# A nanobody against a cystatin-A1-like protein

The starting design is a nanobody (VHH) modelled against the cystatin-A1-like protein of *Boleophthalmus pectinirostris*. Every structure and binding outcome here comes from prediction, and none has been measured.

Target sequence: MESDKKCGGIEDPQPADAKVQTICDSVKSEVEKLTGENYKIFRALSYKKQLVAGMNYFIEVFIGGDKYLEVDVFWGLIDTNREPVVLRVLEISKTIVPLNPK

Starting design: QVQLVESGGGLVQAGGSLRLSCAASGFTFGIEMMNWFRRAPGKEREFVAAIDWDGGSTFYTDSVQGRFTISRDHAKNTVSLQMNSLRPEDTAVYYCAALGFGDGKLEGYWGQGTRVTVSA

In silico complex, binder last:
Amino acid sequence: MESDKKCGGIEDPQPADAKVQTICDSVKSEVEKLTGENYKIFRALSYKKQLVAGMNYFIEVFIGGDKYLEVDVFWGLIDTNREPVVLRVLEISKTIVPLNPK
Amino acid sequence: QVQLVESGGGLVQAGGSLRLSCAASGFTFGIEMMNWFRRAPGKEREFVAAIDWDGGSTFYTDSVQGRFTISRDHAKNTVSLQMNSLRPEDTAVYYCAALGFGDGKLEGYWGQGTRVTVSA
């Protein structure tokens, strides 16, 4: 169990700012490649961060039409060759409870 | 232009203490985090400690936990590493490093290093 948990606590959500939007913009193309979508709106609303040997960011991104993504990004000084790495992208739904998911 | 300048290295006996310091300048949007890395002779650079510049949370590699303390001083724009209970295996060149914004891009920055030698 300990071996699979990230060390260090995840901070409480904070409102996005120009710094976080710059991070979002830098990974937008990678996110679009992963999701197969092109986003006309890609605006960070809030984020959480976690100090590791680098920084993890968990960014809530508004993509228009009441749709949101969670974009998880890692940035390390040695491991990422000076570029942030998208760890995963999740689509956030308002209130969808699948009746019989596959 | 971004500059990171380390100081405080030297020769110390095992069990002793040293305090490293790193002065930062030239960041436009500011610093996201500050770090210490080290490189022992014949080895690759390894992570030692990190501090979130604004929030102040810290993270350490296991081998230094409880012996080393990273701290920052916003007024002096510096990060420090207090190294206690030093061991010969702590011998290395210690590097200050930062994740931050130097020219509007989020980048990693490195100092030139300061040598720490711990004798038996």

Residues are numbered sequentially along each chain, not by an antibody scheme.

The binder uses all three complementarity-determining regions (CDRs) and part of its framework. Binder E32 and D52 form salt bridges with target K49, and E32 also pairs with target K19. Binder M33, A50 and F59 gather around target L51, while CDR3 lies against target W75 and the helix bearing K19, T22 and I23. The binder's framework residues F37 and W110 cover target loop residues L77 and I78.

Each trial makes one swap in the incumbent, the best design so far.

## CDR1, CDR2 and the target's strands

Trial 1 makes F29S in CDR1, where the phenylalanine has no lasting contact with the target. Predicted affinity is about unchanged. Serine makes no stable contact either, so the interface probably has little to gain or lose.

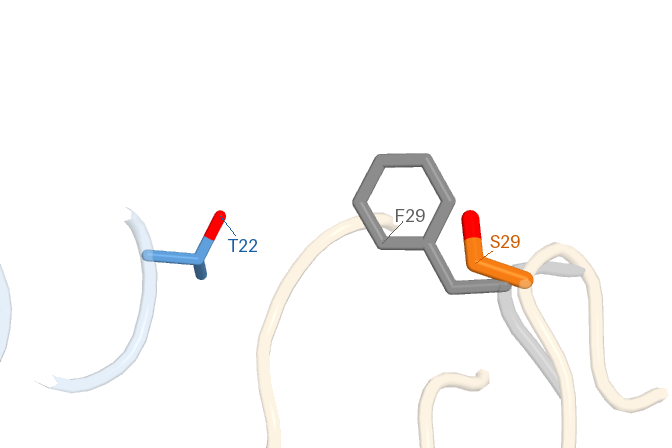
F29S near target T22, with the old side chain gray, the new one orange and the target blue. Only one of the repeated predictions is pictured each time, with dashes for its possible hydrogen bonds; some don't hold up in repeat predictions, and the text doesn't count them.

Trial 2, D52W, replaces a CDR2 aspartate that pairs with target K49 but sits near the like charge of target E11. The variant comes out behind in the prediction. Tryptophan rests against target K49, L51 and M55, suggesting that added surface does not repay the cost of a bulky ring at a charged site.

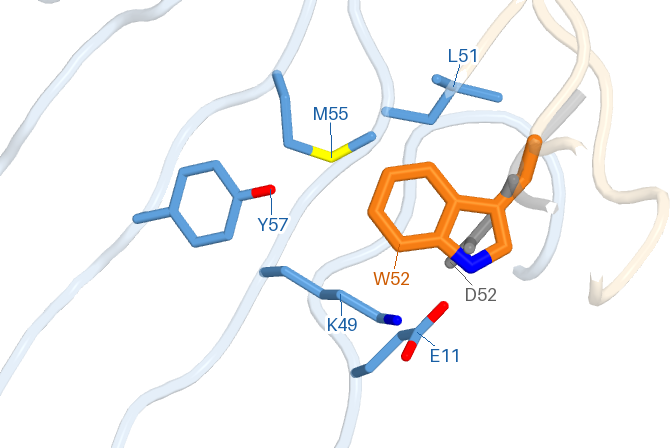
D52W with target E11, K49, L51, M55 and Y57.

In trial 3, A50M lengthens a small CDR2 side chain that touches target L51. Predicted affinity falls. The complex cannot be modelled reliably, so crowding by methionine is plausible but unconfirmed.

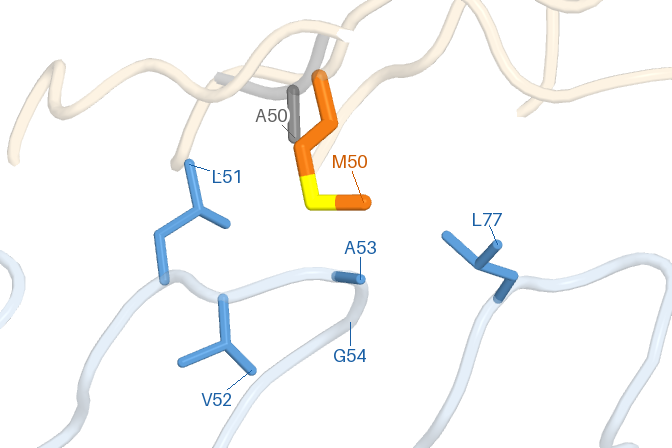
A50M with target L51, V52, A53, G54 and L77.

Trial 4 tests E32P in CDR1, where glutamate bridges target K19 and K49 and hydrogen-bonds to target Y57. This swap comes out behind in the prediction. No dependable binding arrangement emerges, but proline cannot supply those polar interactions and may also distort the loop.

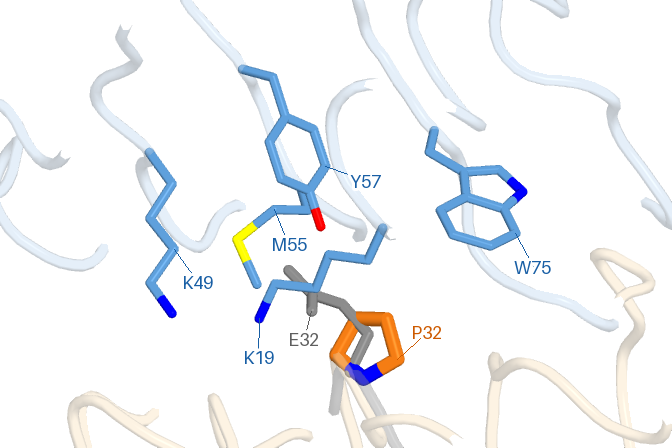
E32P with target K19, K49, M55, Y57 and W75.

Trial 5, D52Q, removes the binder's charge beside target E11 and K49. The prediction is about level, and the starting design remains the incumbent. Glutamine hydrogen-bonds to target E11 and touches target M55. The new bond and relief from repulsion may offset the lost salt bridge.

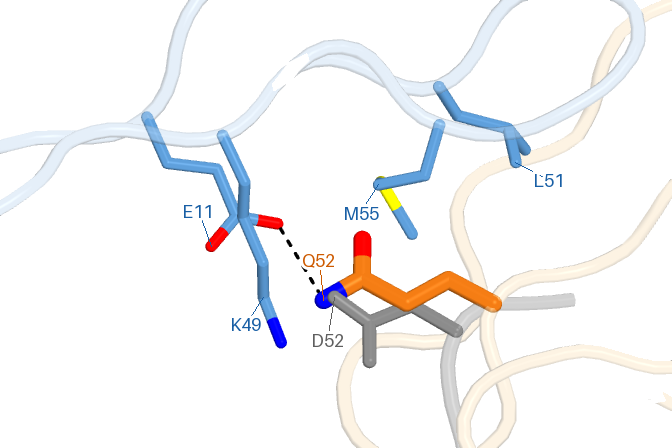
D52Q with target E11, K49, L51 and M55.

## The target's helix and neighbouring loop

Trial 6 makes L106P in CDR3, where leucine lies against target I23 and W75. Predicted affinity rises sharply, and the variant becomes the incumbent. Proline keeps the contact with target W75 and reaches target S26 and P84, while the backbone of binder I31 gains a hydrogen bond to target K19. Because proline restricts backbone rotation, it may hold CDR3 in a shape that seats the whole binder better.

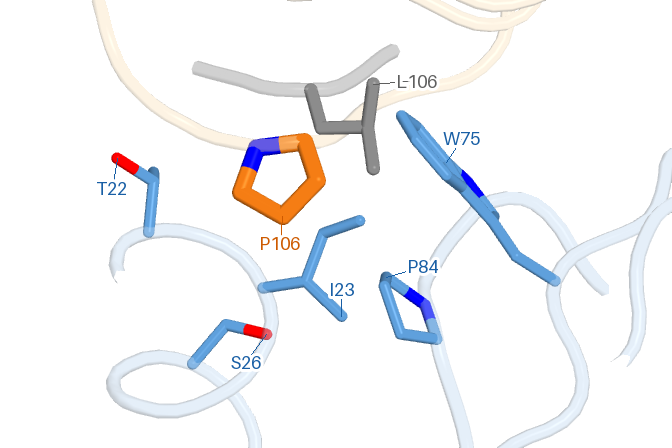
L106P with target T22, I23, S26, W75 and P84.

Trial 7 adds G108Y, at a CDR3 glycine that shares a backbone-to-backbone hydrogen bond with target R82. The design comes out behind in the prediction. Tyrosine touches target L77 and R82, but the hydrogen bond is gone. Glycine's small size and flexibility probably let the two backbones meet.

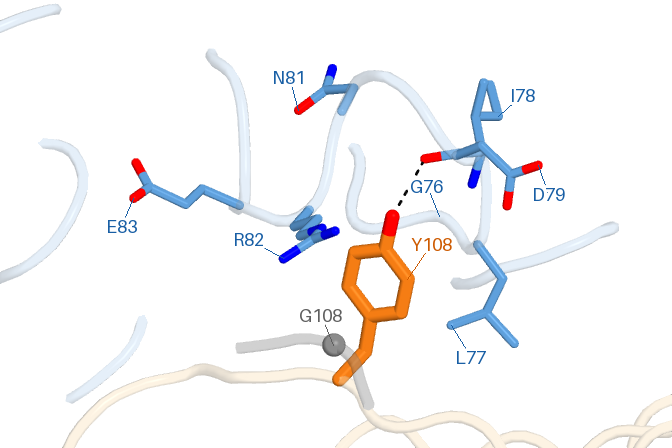
G108Y beside the target loop containing L77, I78 and R82.

Trial 8 repeats F29S, now that binder F29 touches target A18 in the incumbent. Predicted affinity holds about steady, and the swap is not kept. Serine only grazes target K19, suggesting that this position remains peripheral.

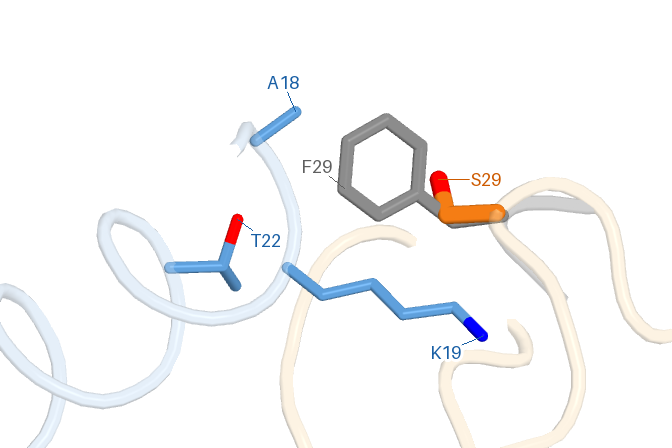
F29S with target A18, K19 and T22.

In trial 9, F101V replaces a CDR3 ring spanning target K19, T22, I23 and W75. Predicted affinity falls. Valine keeps the other contacts but misses target I23, and binder I31 loses its hydrogen bond to target K19. The ring's reach seems useful for filling the space between the helix and target W75.

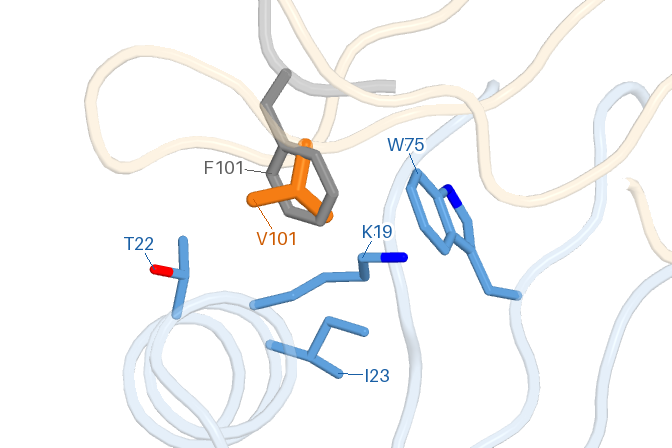
F101V with target K19, T22, I23 and W75.

## The surface around target L51 and M55

Trial 10 revisits D52W with L106P present. Here the aspartate pairs with target K49, lies near target E11 and also touches target M55. The variant comes out far behind in the prediction. Tryptophan contacts the same residues, but the salt bridge disappears, as does the bond from binder I31 to target K19. Since glutamine is tolerated in the starting design, bulk is a likelier cause than loss of charge alone.

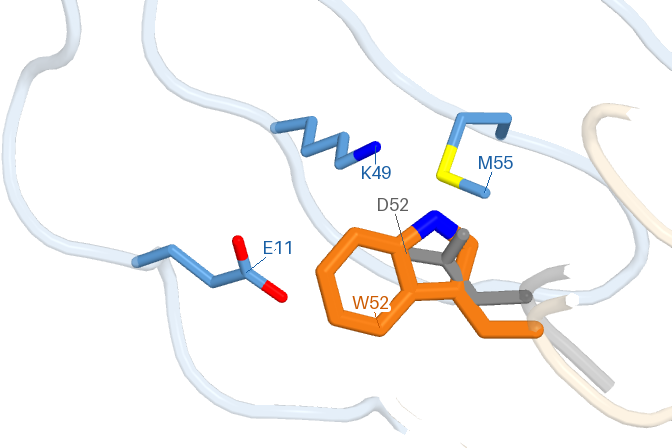
D52W with target E11, K49 and M55.

Trial 11, M33A, shortens a CDR1 side chain lying against target L51, G54 and M55. It comes out ahead in the prediction, making L106P+M33A the incumbent. Alanine just brushes target L51 and M55. Although some contacts elsewhere are lost, binder N35, F37 and A50 regain target L77, I78 and L51, respectively. Removing bulk may let these neighbours settle closer.

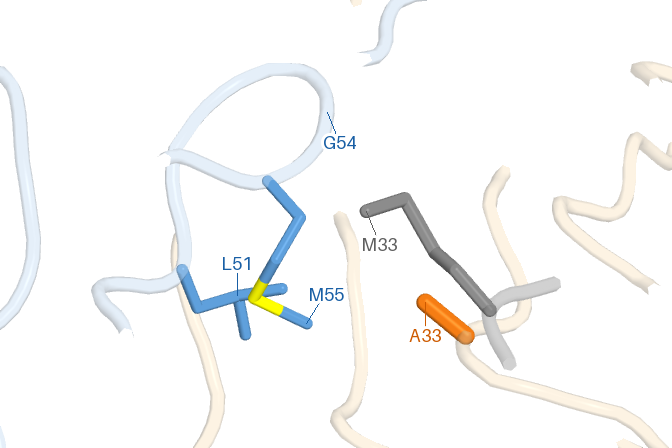
M33A with target L51, G54 and M55.

Trial 12 tests F59I in CDR2, where phenylalanine covers target K6, C7, G8, L51 and V52. Predicted affinity hardly moves, so the incumbent stays. Isoleucine retains target K6, L51 and V52, which suggests that the contacts with target C7 and G8 add little.

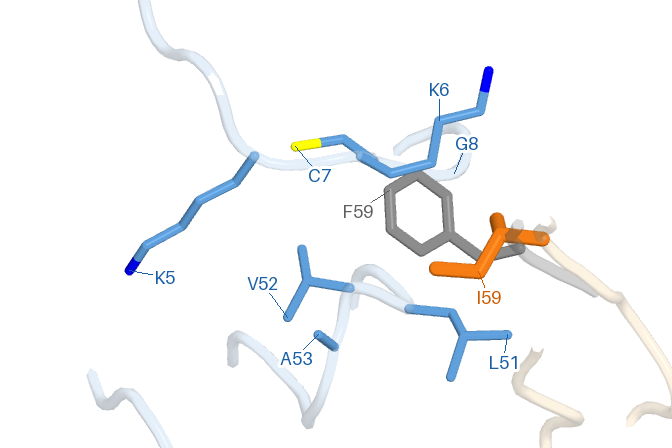
F59I with target K6, C7, G8, L51 and V52.

With A50K, trial 13 puts a long, charged side chain where alanine meets target L51. Predicted affinity falls steeply. There is no trustworthy model of the new contacts. Taken with A50M, the result suggests a tight space, where burying a charge would add a further cost.

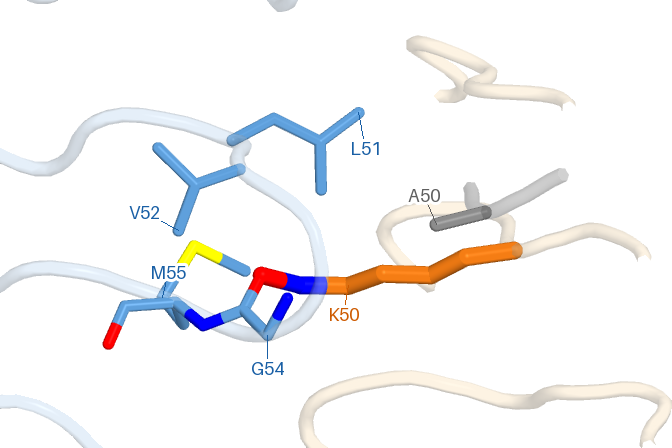
A50K with target L51, V52, G54 and M55.

## Around the target loop from V52 to G54

Trial 14 makes L99V in CDR3, where leucine touches target G54, W75 and L77. The variant comes out behind in the prediction. Valine touches the same residues, and hydrogen bonds elsewhere are both gained and lost, so the contacts give no clear explanation. The shorter side chain may simply fit less snugly.

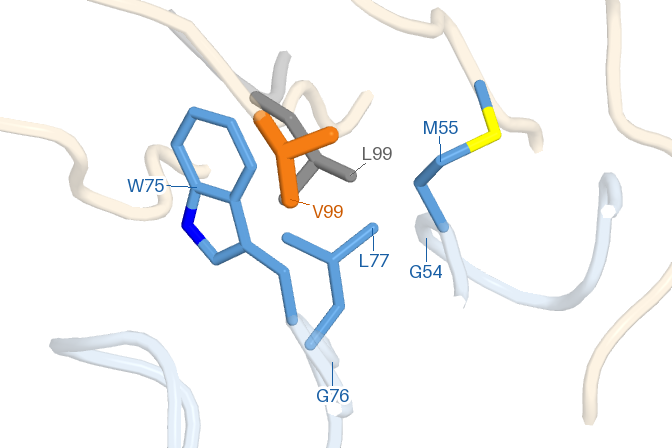
L99V with target G54, M55, W75, G76 and L77.

Trial 15, F59Y, adds a hydroxyl to the binder ring covering target K6 through G8, L51 and V52. The prediction is roughly a tie, and phenylalanine stays. Tyrosine keeps only target L51 and V52. Every residue tried here shares these hydrophobic partners, so they are probably the ones that matter.

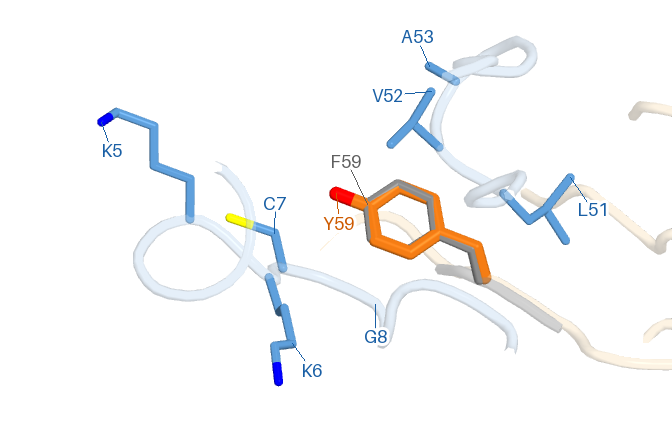
F59Y with target K6, C7, G8, L51 and V52.

In trial 16, L99Y places an aromatic ring where leucine meets target G54, W75 and L77. Predicted affinity falls by a wide margin. Tyrosine keeps those partners, adds target G76 and hydrogen-bonds to the backbone of target G54, while binder N35 loses target L77. The added contacts do not explain the drop, but with the valine result it suggests a site sized for leucine.

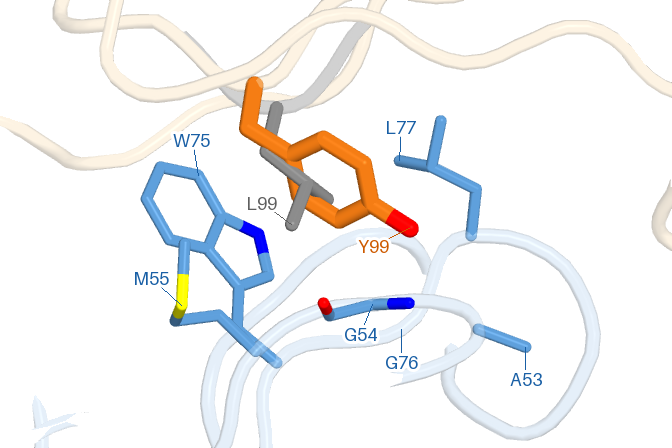
L99Y with target G54, W75, G76 and L77.

## The whole interface

The best design overall is M33A+L106P, which comes out far ahead of the start in the prediction and has a confidently modelled interface.

Final design: QVQLVESGGGLVQAGGSLRLSCAASGFTFGIEAMNWFRRAPGKEREFVAAIDWDGGSTFYTDSVQGRFTISRDHAKNTVSLQMNSLRPEDTAVYYCAALGFGDGKPEGYWGQGTRVTVSA

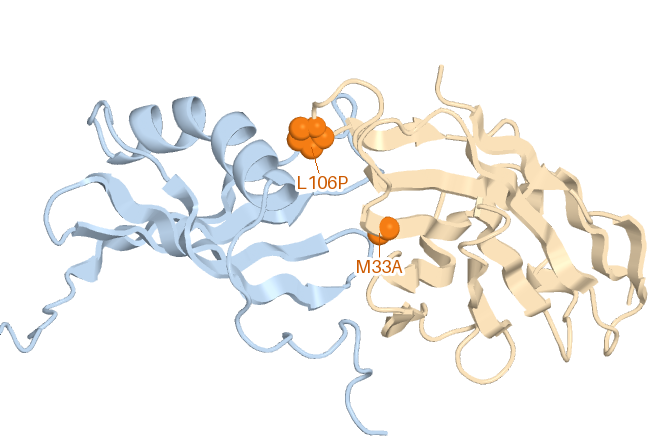
The final complex, with the target pale blue, the binder pale orange and the side chains changed by M33A+L106P as orange spheres.

The predictions favor a binder with closely fitted hydrophobic side chains around target W75, L77 and the helix. In CDR3, that means leucine at 99, a broad ring such as phenylalanine at 101, proline at 106, and glycine at 108 for the backbone bond to target R82. Binder F37 and W110 cover target L77 and I78, though no swap tests them.

Near target L51, the predictions favor alanine at binder positions 33 and 50, while position 59 accepts phenylalanine, isoleucine or tyrosine. Facing target K49 and Y57, glutamate is preferred at binder position 32, although only proline is compared with it. Binder position 52 suits a modest polar residue, either aspartate or, in the starting design, glutamine. Binder position 29 appears to matter little.

The changes to avoid in the binder, by these predictions, are long side chains at 50, tryptophan at 52, proline at 32, tyrosine at 99 or 108, and shortening to valine at 99 or 101. On this target, predicted affinity appears to depend more on how well a side chain fits than on how many residues it touches.